# Shaping an antibody against the N-terminal domain of staphylococcal IF-2

The surface we looked at was a patch of helix and loop on the N-terminal domain of a Staphylococcus translation initiation factor IF-2 protein. It offered lysines, small polar residues, a histidine, and exposed tyrosine and methionine side chains. The binder was an antibody Fv. Every structure and binding outcome here was estimated by computer, and none was measured.

The target sequence: MSKKRIYEYAKELNLKSKEIIDELKSMNVEVSNHMQALEEEQIKALDKKFKASQAKDTNKQNTQNNHQKSNNKPN

The starting antibody: VH: EVQLQQSGAELVKPGASVKLSCKASGYTFTNYYTHWVKQRPGQGLEWIGLIDPKDGEIYYNEKFKTRATLTVDKSSSTAYMQLSSLTSEDSAVYYCARSKVNYYDSGMDVWGTGTTVTVSS VL: QIVLTQSPALMAASPGEKVTITCSVSSSIDDDLLHWYQQKSETSPKPWIYGASNLASGVPIRFSGSGSGTSYSLTISSLEAEDAATYYCQQALQSPFTFGGGTKLEIK

The two are predicted to dock like this:
Amino acid sequence: MSKKRIYEYAKELNLKSKEIIDELKSMNVEVSNHMQALEEEQIKALDKKFKASQAKDTNKQNTQNNHQKSNNKPN
Amino acid sequence: EVQLQQSGAELVKPGASVKLSCKASGYTFTNYYTHWVKQRPGQGLEWIGLIDPKDGEIYYNEKFKTRATLTVDKSSSTAYMQLSSLTSEDSAVYYCARSKVNYYDSGMDVWGTGTTVTVSS
Amino acid sequence: QIVLTQSPALMAASPGEKVTITCSVSSSIDDDLLHWYQQKSETSPKPWIYGASNLASGVPIRFSGSGSGTSYSLTISSLEAEDAATYYCQQALQSPFTFGGGTKLEIK
């Protein structure tokens, strides 16, 4: 399995490389530029932040089905 | 005042080596990458590489990787570039420049004064 | 490596004219990693526009930058004599952090 680069990780989550670099730096991870391959430890930390936040939003959305609106699309 | 002061002009023979210096002042040296850029007379800008002065991590342009060596001395806030096996194609002005080490960087926001290297037989 | 192609390589325009310089990037990049520099004869390059559209300190507001992906431009809304220089774009997404070939802007 090839290592994932910072910009590739950002693209998969519809984020800018800047957002990934900021998160790594906020966790005291040194980042020279966005082209560097992410270490497994770094990927786990990023997943915890960005995928956990997405999971929370998904769970919040799923538990409030009454809040979900159908906008003019019949079904 | 933020400055990058570069060493003086060099006149060297083919096959020799040269070591150029770039002294930083007015900022925290380890918070910025130091880049090196080549410009031949009447030509455009060519990126040689960068060094992170915090840990010495380097990225080279592959074109220069076998002949260029980037180093830093943190205690003197000075970056160095050594070029070996010089040819007439190496006659150029060499700039150092800084960029911030996070994604908020604004590109190379401070440039050195340049060092002219002339390679002549 | 990522190749940046600037157009035109050389142009001349009169004071007061609108000038547009383009930078075509061989593969898509984050727009915040596309930078412009101004260089006058016998001097070091100066930061001019960073992140495609942000003016560096001291840059007159007649300058603007725009673009995304593979297509970027620098525009001068009303050319002034002091704007005569060579302008370079640069990408900082992938090493080597390549420059465009430059656009030399002259005053008629």

H: marks the antibody's heavy chain and L: its light chain, and residues without a prefix belong to the target. Numbering runs sequentially along each chain. A script chose the mutations, and each round was compared with the parent sequence, meaning the best design up to that point. The starting antibody had no reliable modelled position on the target.

## Round 1: H:V101→K

For binding to the target, H:V101→K in CDR-H3 was predicted to be neutral. A small hydrophobic side chain became a long, positive one, but neither version settled convincingly on the target, so there were no contacts to compare. We kept the parent sequence.

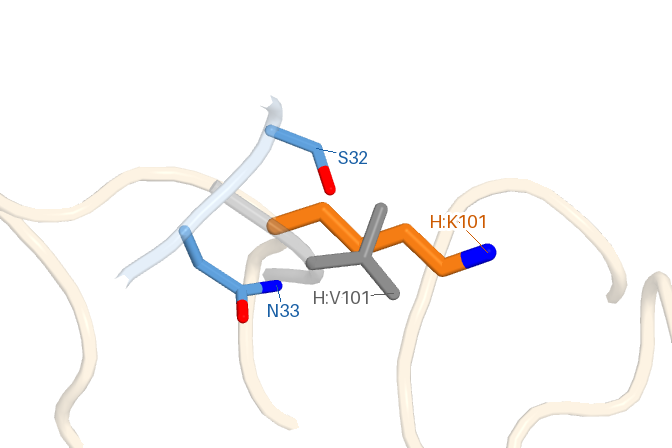
H:V101→K near target S32 and N33, with the old binder overlaid on the new pose, the old side chain gray, the new one orange and target residues blue. Here and below, any dashes link polar atoms that lie close in one sampled model; the text follows the consensus of the predictions, so the two can differ.

## Round 2: H:Y103→Q, H:Y104→D and L:L33→N

With H:Y103→Q and H:Y104→D in CDR-H3 and L:L33→N in CDR-L1, the target was expected to be held about equally tightly. Two aromatic rings and a leucine gave way to polar groups. The placement remained uncertain, and the parent sequence stayed.

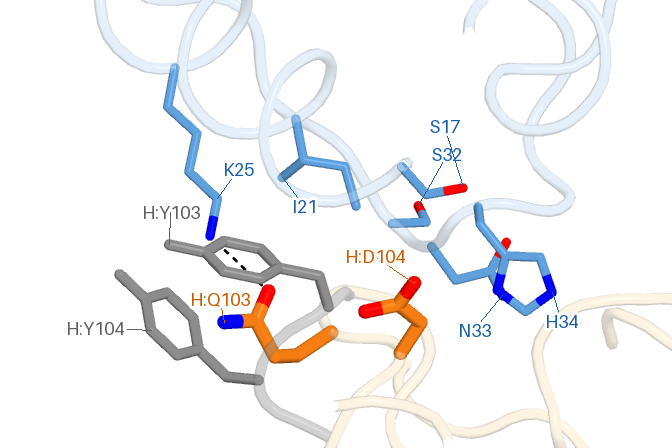
H:Y103→Q and H:Y104→D with target S17, I21, K25, S32, N33 and H34.

## Round 3: H:D52→F

Set against the parent sequence, H:D52→F in CDR-H2 came out equivalent in predicted binding. Trading a carboxylate for an aromatic ring still gave no dependable complex, so we carried nothing forward.

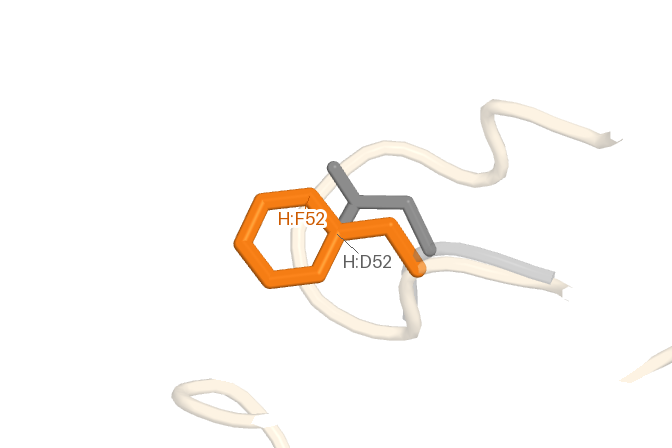
H:D52→F, with no target residue close enough to be drawn.

## Round 4: H:Y59→L, H:N102→G and L:D30→E

For predicted binding, the combination of H:Y59→L in CDR-H2, H:N102→G in CDR-H3 and L:D30→E in CDR-L1 was highly beneficial. Now we had an interface to read. H:L59 rested against M35, a natural pairing of hydrophobic side chains. H:G102 made a backbone-to-backbone hydrogen bond with S32, perhaps helped by glycine's flexibility. L:E30, one methylene longer than the aspartate, lay against K16 and S17 and hydrogen-bonded to the side chain and backbone of S17.

The mutations arrived together, so this round could not divide the credit. All three entered the new parent sequence.

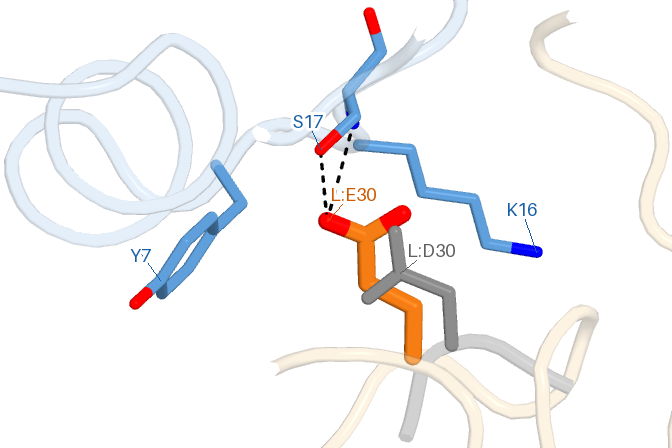
L:D30→E with target Y7, K16 and S17.

## Round 5: H:L59→N, H:Y103→D and L:E30→S

Had we adopted H:L59→N, H:Y103→D and L:E30→S, the modelled hold on the target would have been far weaker. The complex lost its defined arrangement. We had removed the leucine on M35, the glutamate at S17, and a tyrosine that lay against S17, K18, I21 and H34. The polar replacements all offered less surface for packing, but we could not tell which loss mattered most. The parent sequence stood.

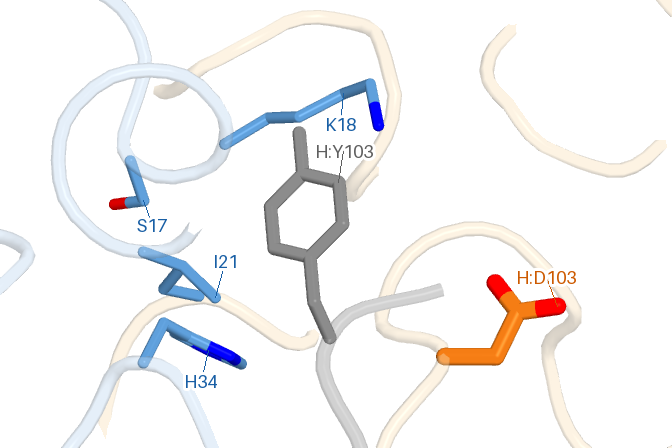
H:Y103→D overlaid on the earlier design's pose, with target S17, K18, I21 and H34.

## Round 6: L:E30→Q

Compared with the parent sequence, L:E30→Q was far weaker in predicted binding. The glutamate had engaged K16 and S17, whereas the glutamine variant could not be placed reliably at all. Glutamine has much the same length but no charge. That suggested the carboxylate mattered, as a strong hydrogen-bond acceptor beside a positive lysine. We kept the glutamate.

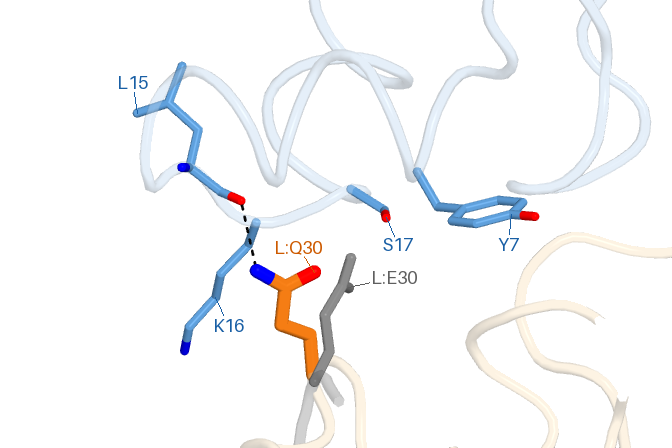
L:E30→Q with target Y7, L15, K16 and S17.

## Round 7: L:S27→G, L:L93→F and L:F97→L

For binding, L:S27→G in CDR-L1 together with L:L93→F and L:F97→L in CDR-L3 was computed to be detrimental. L:F93 preserved the leucine's packing on Y7 and its backbone hydrogen bond to H34. However, the smaller L:L97 no longer reached M35 consistently, and L:G27 gave up a faint contact with K11.

Elsewhere, H:Y104 gained contact with H34, while L:D32 lost its salt bridge to K16. The lost M35 packing and salt bridge plausibly outweighed the gain, and we dropped the set.

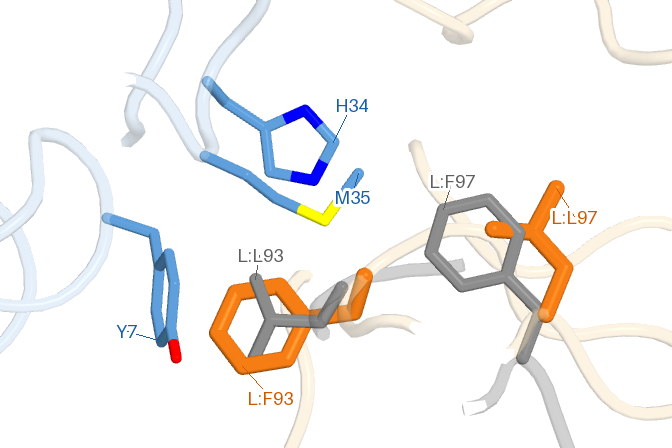
L:L93→F and L:F97→L with target Y7, H34 and M35.

## Round 8: H:Y33→S

With H:Y33→S in CDR-H1, the target was predicted to be held more tightly. The tyrosine had hydrogen-bonded to target N33, and the serine made no lasting contact of its own.

So we looked at the neighbors. H:E57 in CDR-H2 took over hydrogen bonding to N33, H:Y103 gained a backbone hydrogen bond to H34, and H:Y104 packed against H34. Removing the bulky ring probably let the heavy chain settle around this target loop. This variant became the parent sequence.

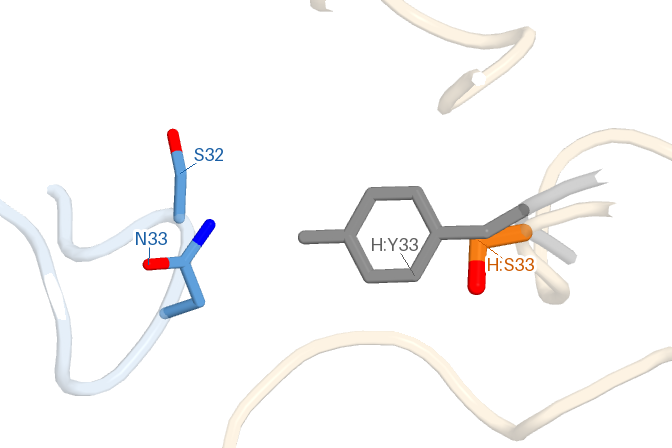
H:Y33→S with target S32 and N33.

## Round 9: L:E30→Q, L:Q94→K and L:S95→F

Against the new parent sequence, L:E30→Q with the CDR-L3 mutations L:Q94→K and L:S95→F gave far weaker predicted binding. L:Q94 had rested on Y7 and L:S95 had grazed M35, but the variant had no trustworthy placement. L:E30→Q alone had done similar damage in round 6, so we learned little about the added lysine or phenylalanine. None was retained.

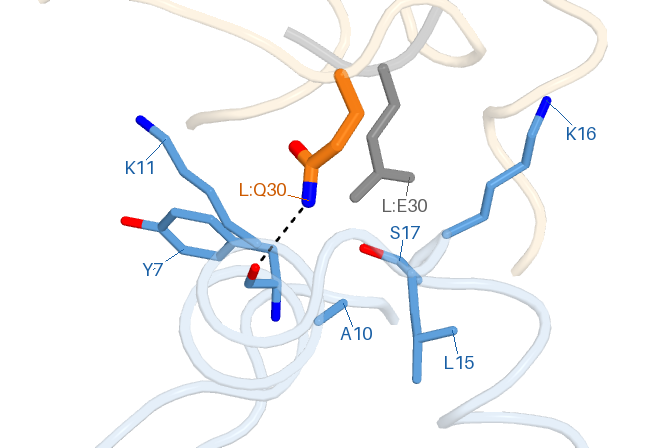
L:E30→Q with target Y7, A10, K11, L15, K16 and S17.

## Round 10: H:G102→Y, H:Y104→R and L:S27→P

For modelled binding, H:G102→Y, H:Y104→R and L:S27→P together were severely detrimental, and the antibody again lacked a clear position. A ring at H:102 may have crowded the backbone approach to S32. Arginine replaced a tyrosine that had covered N33, H34 and M35, and proline may have constrained CDR-L1 near K11. Any of these could have been responsible, and the parent sequence remained.

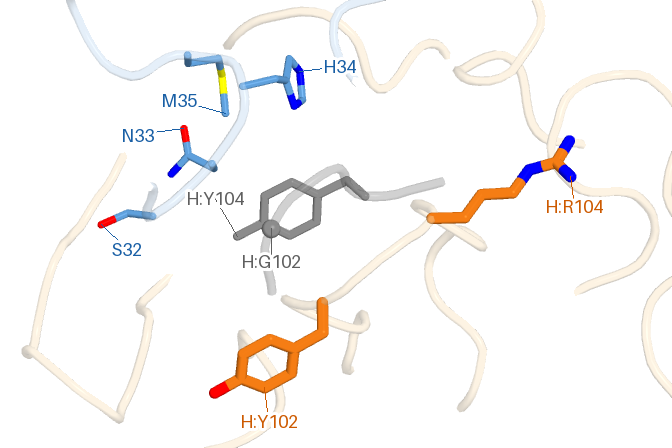
H:G102→Y and H:Y104→R overlaid on the earlier design's pose, with target S32, N33, H34 and M35.

## Round 11: L:L93→W

Had L:L93→W been adopted, the target would have been held far more weakly, according to the prediction. Tryptophan kept the Y7 packing and the backbone bond to H34, and added packing on H34. H:D52 even gained a hydrogen bond to S32, and H:D105 a salt bridge to K18.

But the contacts that H:E57, H:Y103 and H:Y104 had gained in round 8 all disappeared. The large indole seemed to have shifted the fit of the heavy chain. We kept the leucine.

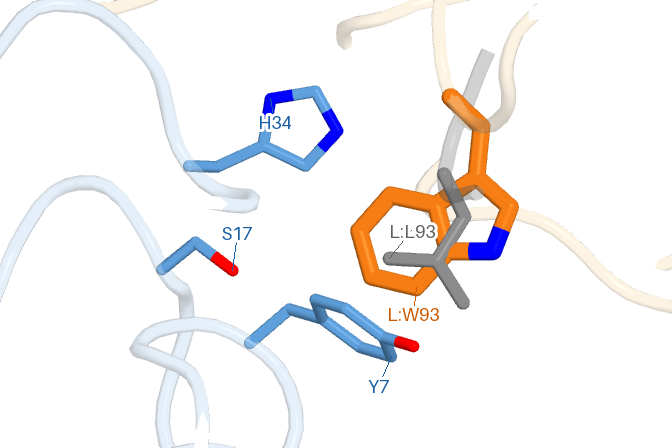
L:L93→W with target Y7, S17 and H34.

## Round 12: L:L93→Y, L:S95→A and L:F97→H

Relative to the parent sequence, L:L93→Y, L:S95→A and L:F97→H were weaker in computed binding. Locally, little changed: L:Y93 still met Y7 and H34, L:A95 brushed M35, and L:H97 packed against M35. Farther away, we lost the bonds from H:E57 to N33, from the H:Y103 backbone to H34, and from L:D32 to K16. A larger residue at L:93 or a more polar ring at L:97 may have disturbed the fit. We discarded the set.

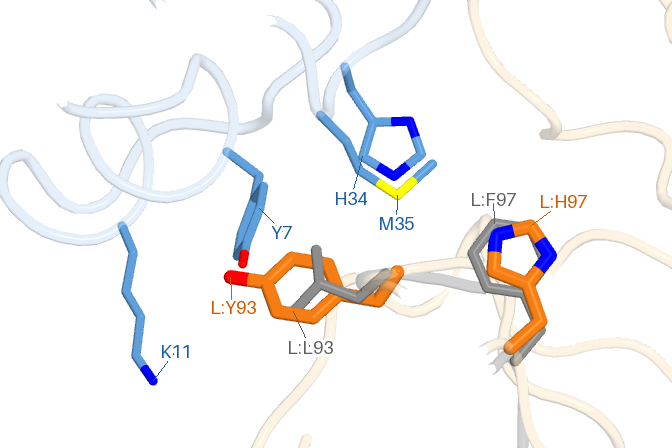
L:L93→Y and L:F97→H with target Y7, K11, H34 and M35.

## Round 13: L:E30→D

For binding to the target, the reversion L:E30→D was predicted to be strongly detrimental. Aspartate kept the charge and the hydrogen bonds to S17, but no longer packed against K16 and S17. H:E57 also lost its bond to N33. Taken with round 6, this suggested that the position needed glutamate's length as well as its charge, and L:E30 stayed.

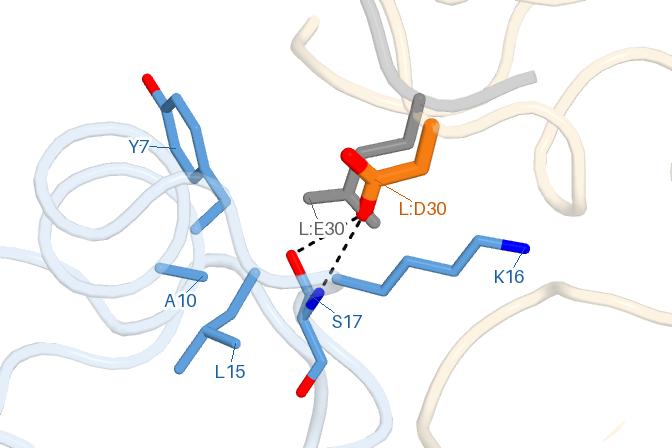
L:E30→D with target Y7, A10, L15, K16 and S17.

## Round 14: L:S27→Y, L:S28→W and L:L33→Q

With L:S27→Y, L:S28→W and L:L33→Q, all in CDR-L1, the expected grip on the target was much weaker. Both new rings packed against K11, which the serines had only skimmed. L:Q33 kept the leucine's packing on H34 and added a hydrogen bond, and H:G102 gained a backbone bond to H34. These added contacts did not explain the result, and we left the parent sequence unchanged.

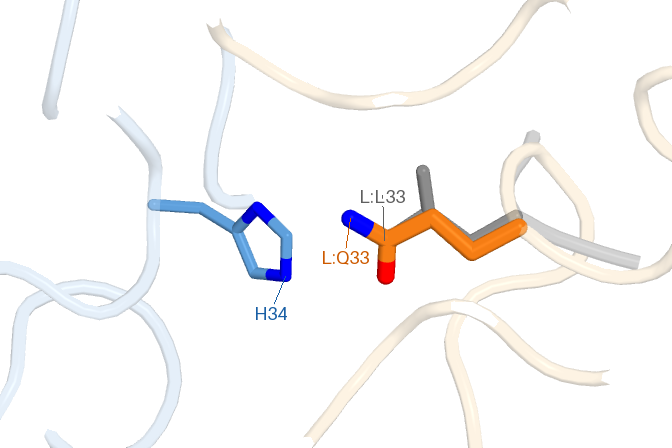
L:L33→Q with target H34.

## Round 15: L:L93→M

Beside the parent sequence, L:L93→M showed weaker predicted binding. Methionine kept both the Y7 packing and the backbone bond to H34, so the contacts offered no explanation. Since the aromatic variants had also fallen short, leucine's compact, branched shape may simply have fitted best. We retained it.

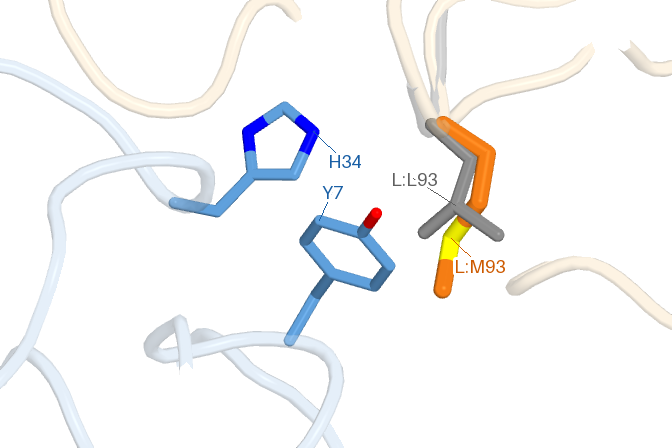
L:L93→M with target Y7 and H34.

## Round 16: H:Y103→V

For computed binding, H:Y103→V was detrimental. The tyrosine had spanned S17, K18 and H34, with its backbone bonded to H34, while valine made no persistent contact. The H:E57 bond to N33 and the L:D32 salt bridge to K16 went too. Valine was probably too short to bridge the target's helix and loop, so the tyrosine stayed.

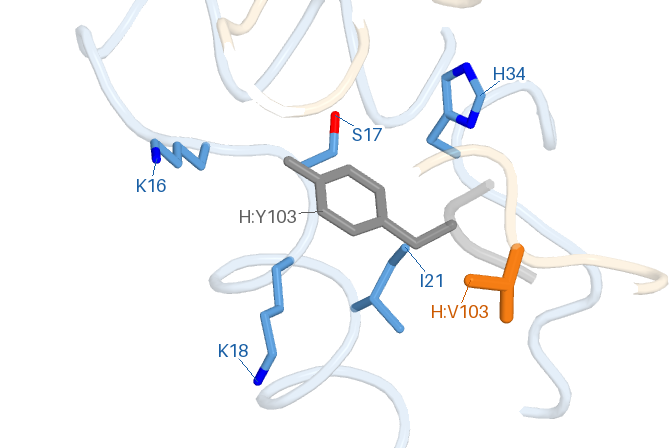
H:Y103→V with target K16, S17, K18, I21 and H34.

## What this target wanted from a binder

The best design came from round 8 and carried H:Y33→S, H:Y59→L, H:N102→G and L:D30→E. Its predicted binding was far better than that of the start, though the modelled interface was only moderately confident.

Its sequence: VH: EVQLQQSGAELVKPGASVKLSCKASGYTFTNYSTHWVKQRPGQGLEWIGLIDPKDGEILYNEKFKTRATLTVDKSSSTAYMQLSSLTSEDSAVYYCARSKVGYYDSGMDVWGTGTTVTVSS VL: QIVLTQSPALMAASPGEKVTITCSVSSSIEDDLLHWYQQKSETSPKPWIYGASNLASGVPIRFSGSGSGTSYSLTISSLEAEDAATYYCQQALQSPFTFGGGTKLEIK

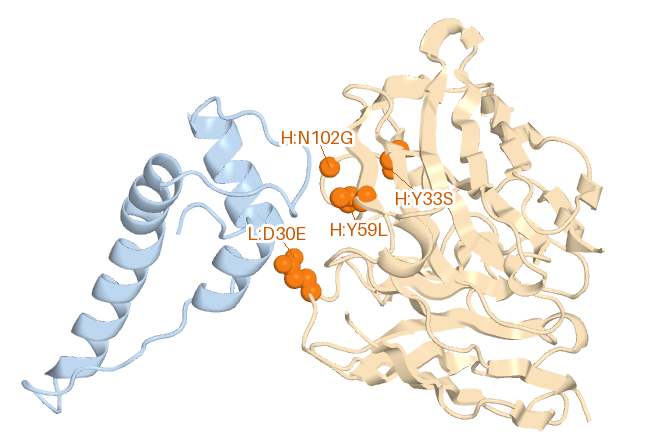
The whole final complex, with the target pale blue, the binder pale orange and side chains that differ from the start as orange spheres.

At K16 and S17, the predictions favored an acidic CDR-L1. The clearest preference was glutamate at L:30, for both charge and reach, while L:D31 and L:D32 formed salt bridges to K16.

Along the loop from S32 to M35, they favored a close fit, with backbone hydrogen bonds from H:G102, H:Y103, L:A92 and L:L93. A small residue at H:33 apparently left room for H:E57 to reach N33. The aromatic H:Y103 linked S17 and K18 to H34, and H:Y104 covered the loop. Hydrophobic L:L33 met H34, and H:L59 and L:F97 met M35, although these residues and H:Y104 were never changed alone. Against Y7, leucine was preferred at L:93, with L:Q94 alongside.

The predictions argued against shortening or neutralizing L:E30, shrinking H:Y103, and putting an aromatic residue or methionine at L:93. They also warned against judging a mutation by its own contacts, since what happened across the rest of the interface often told us more.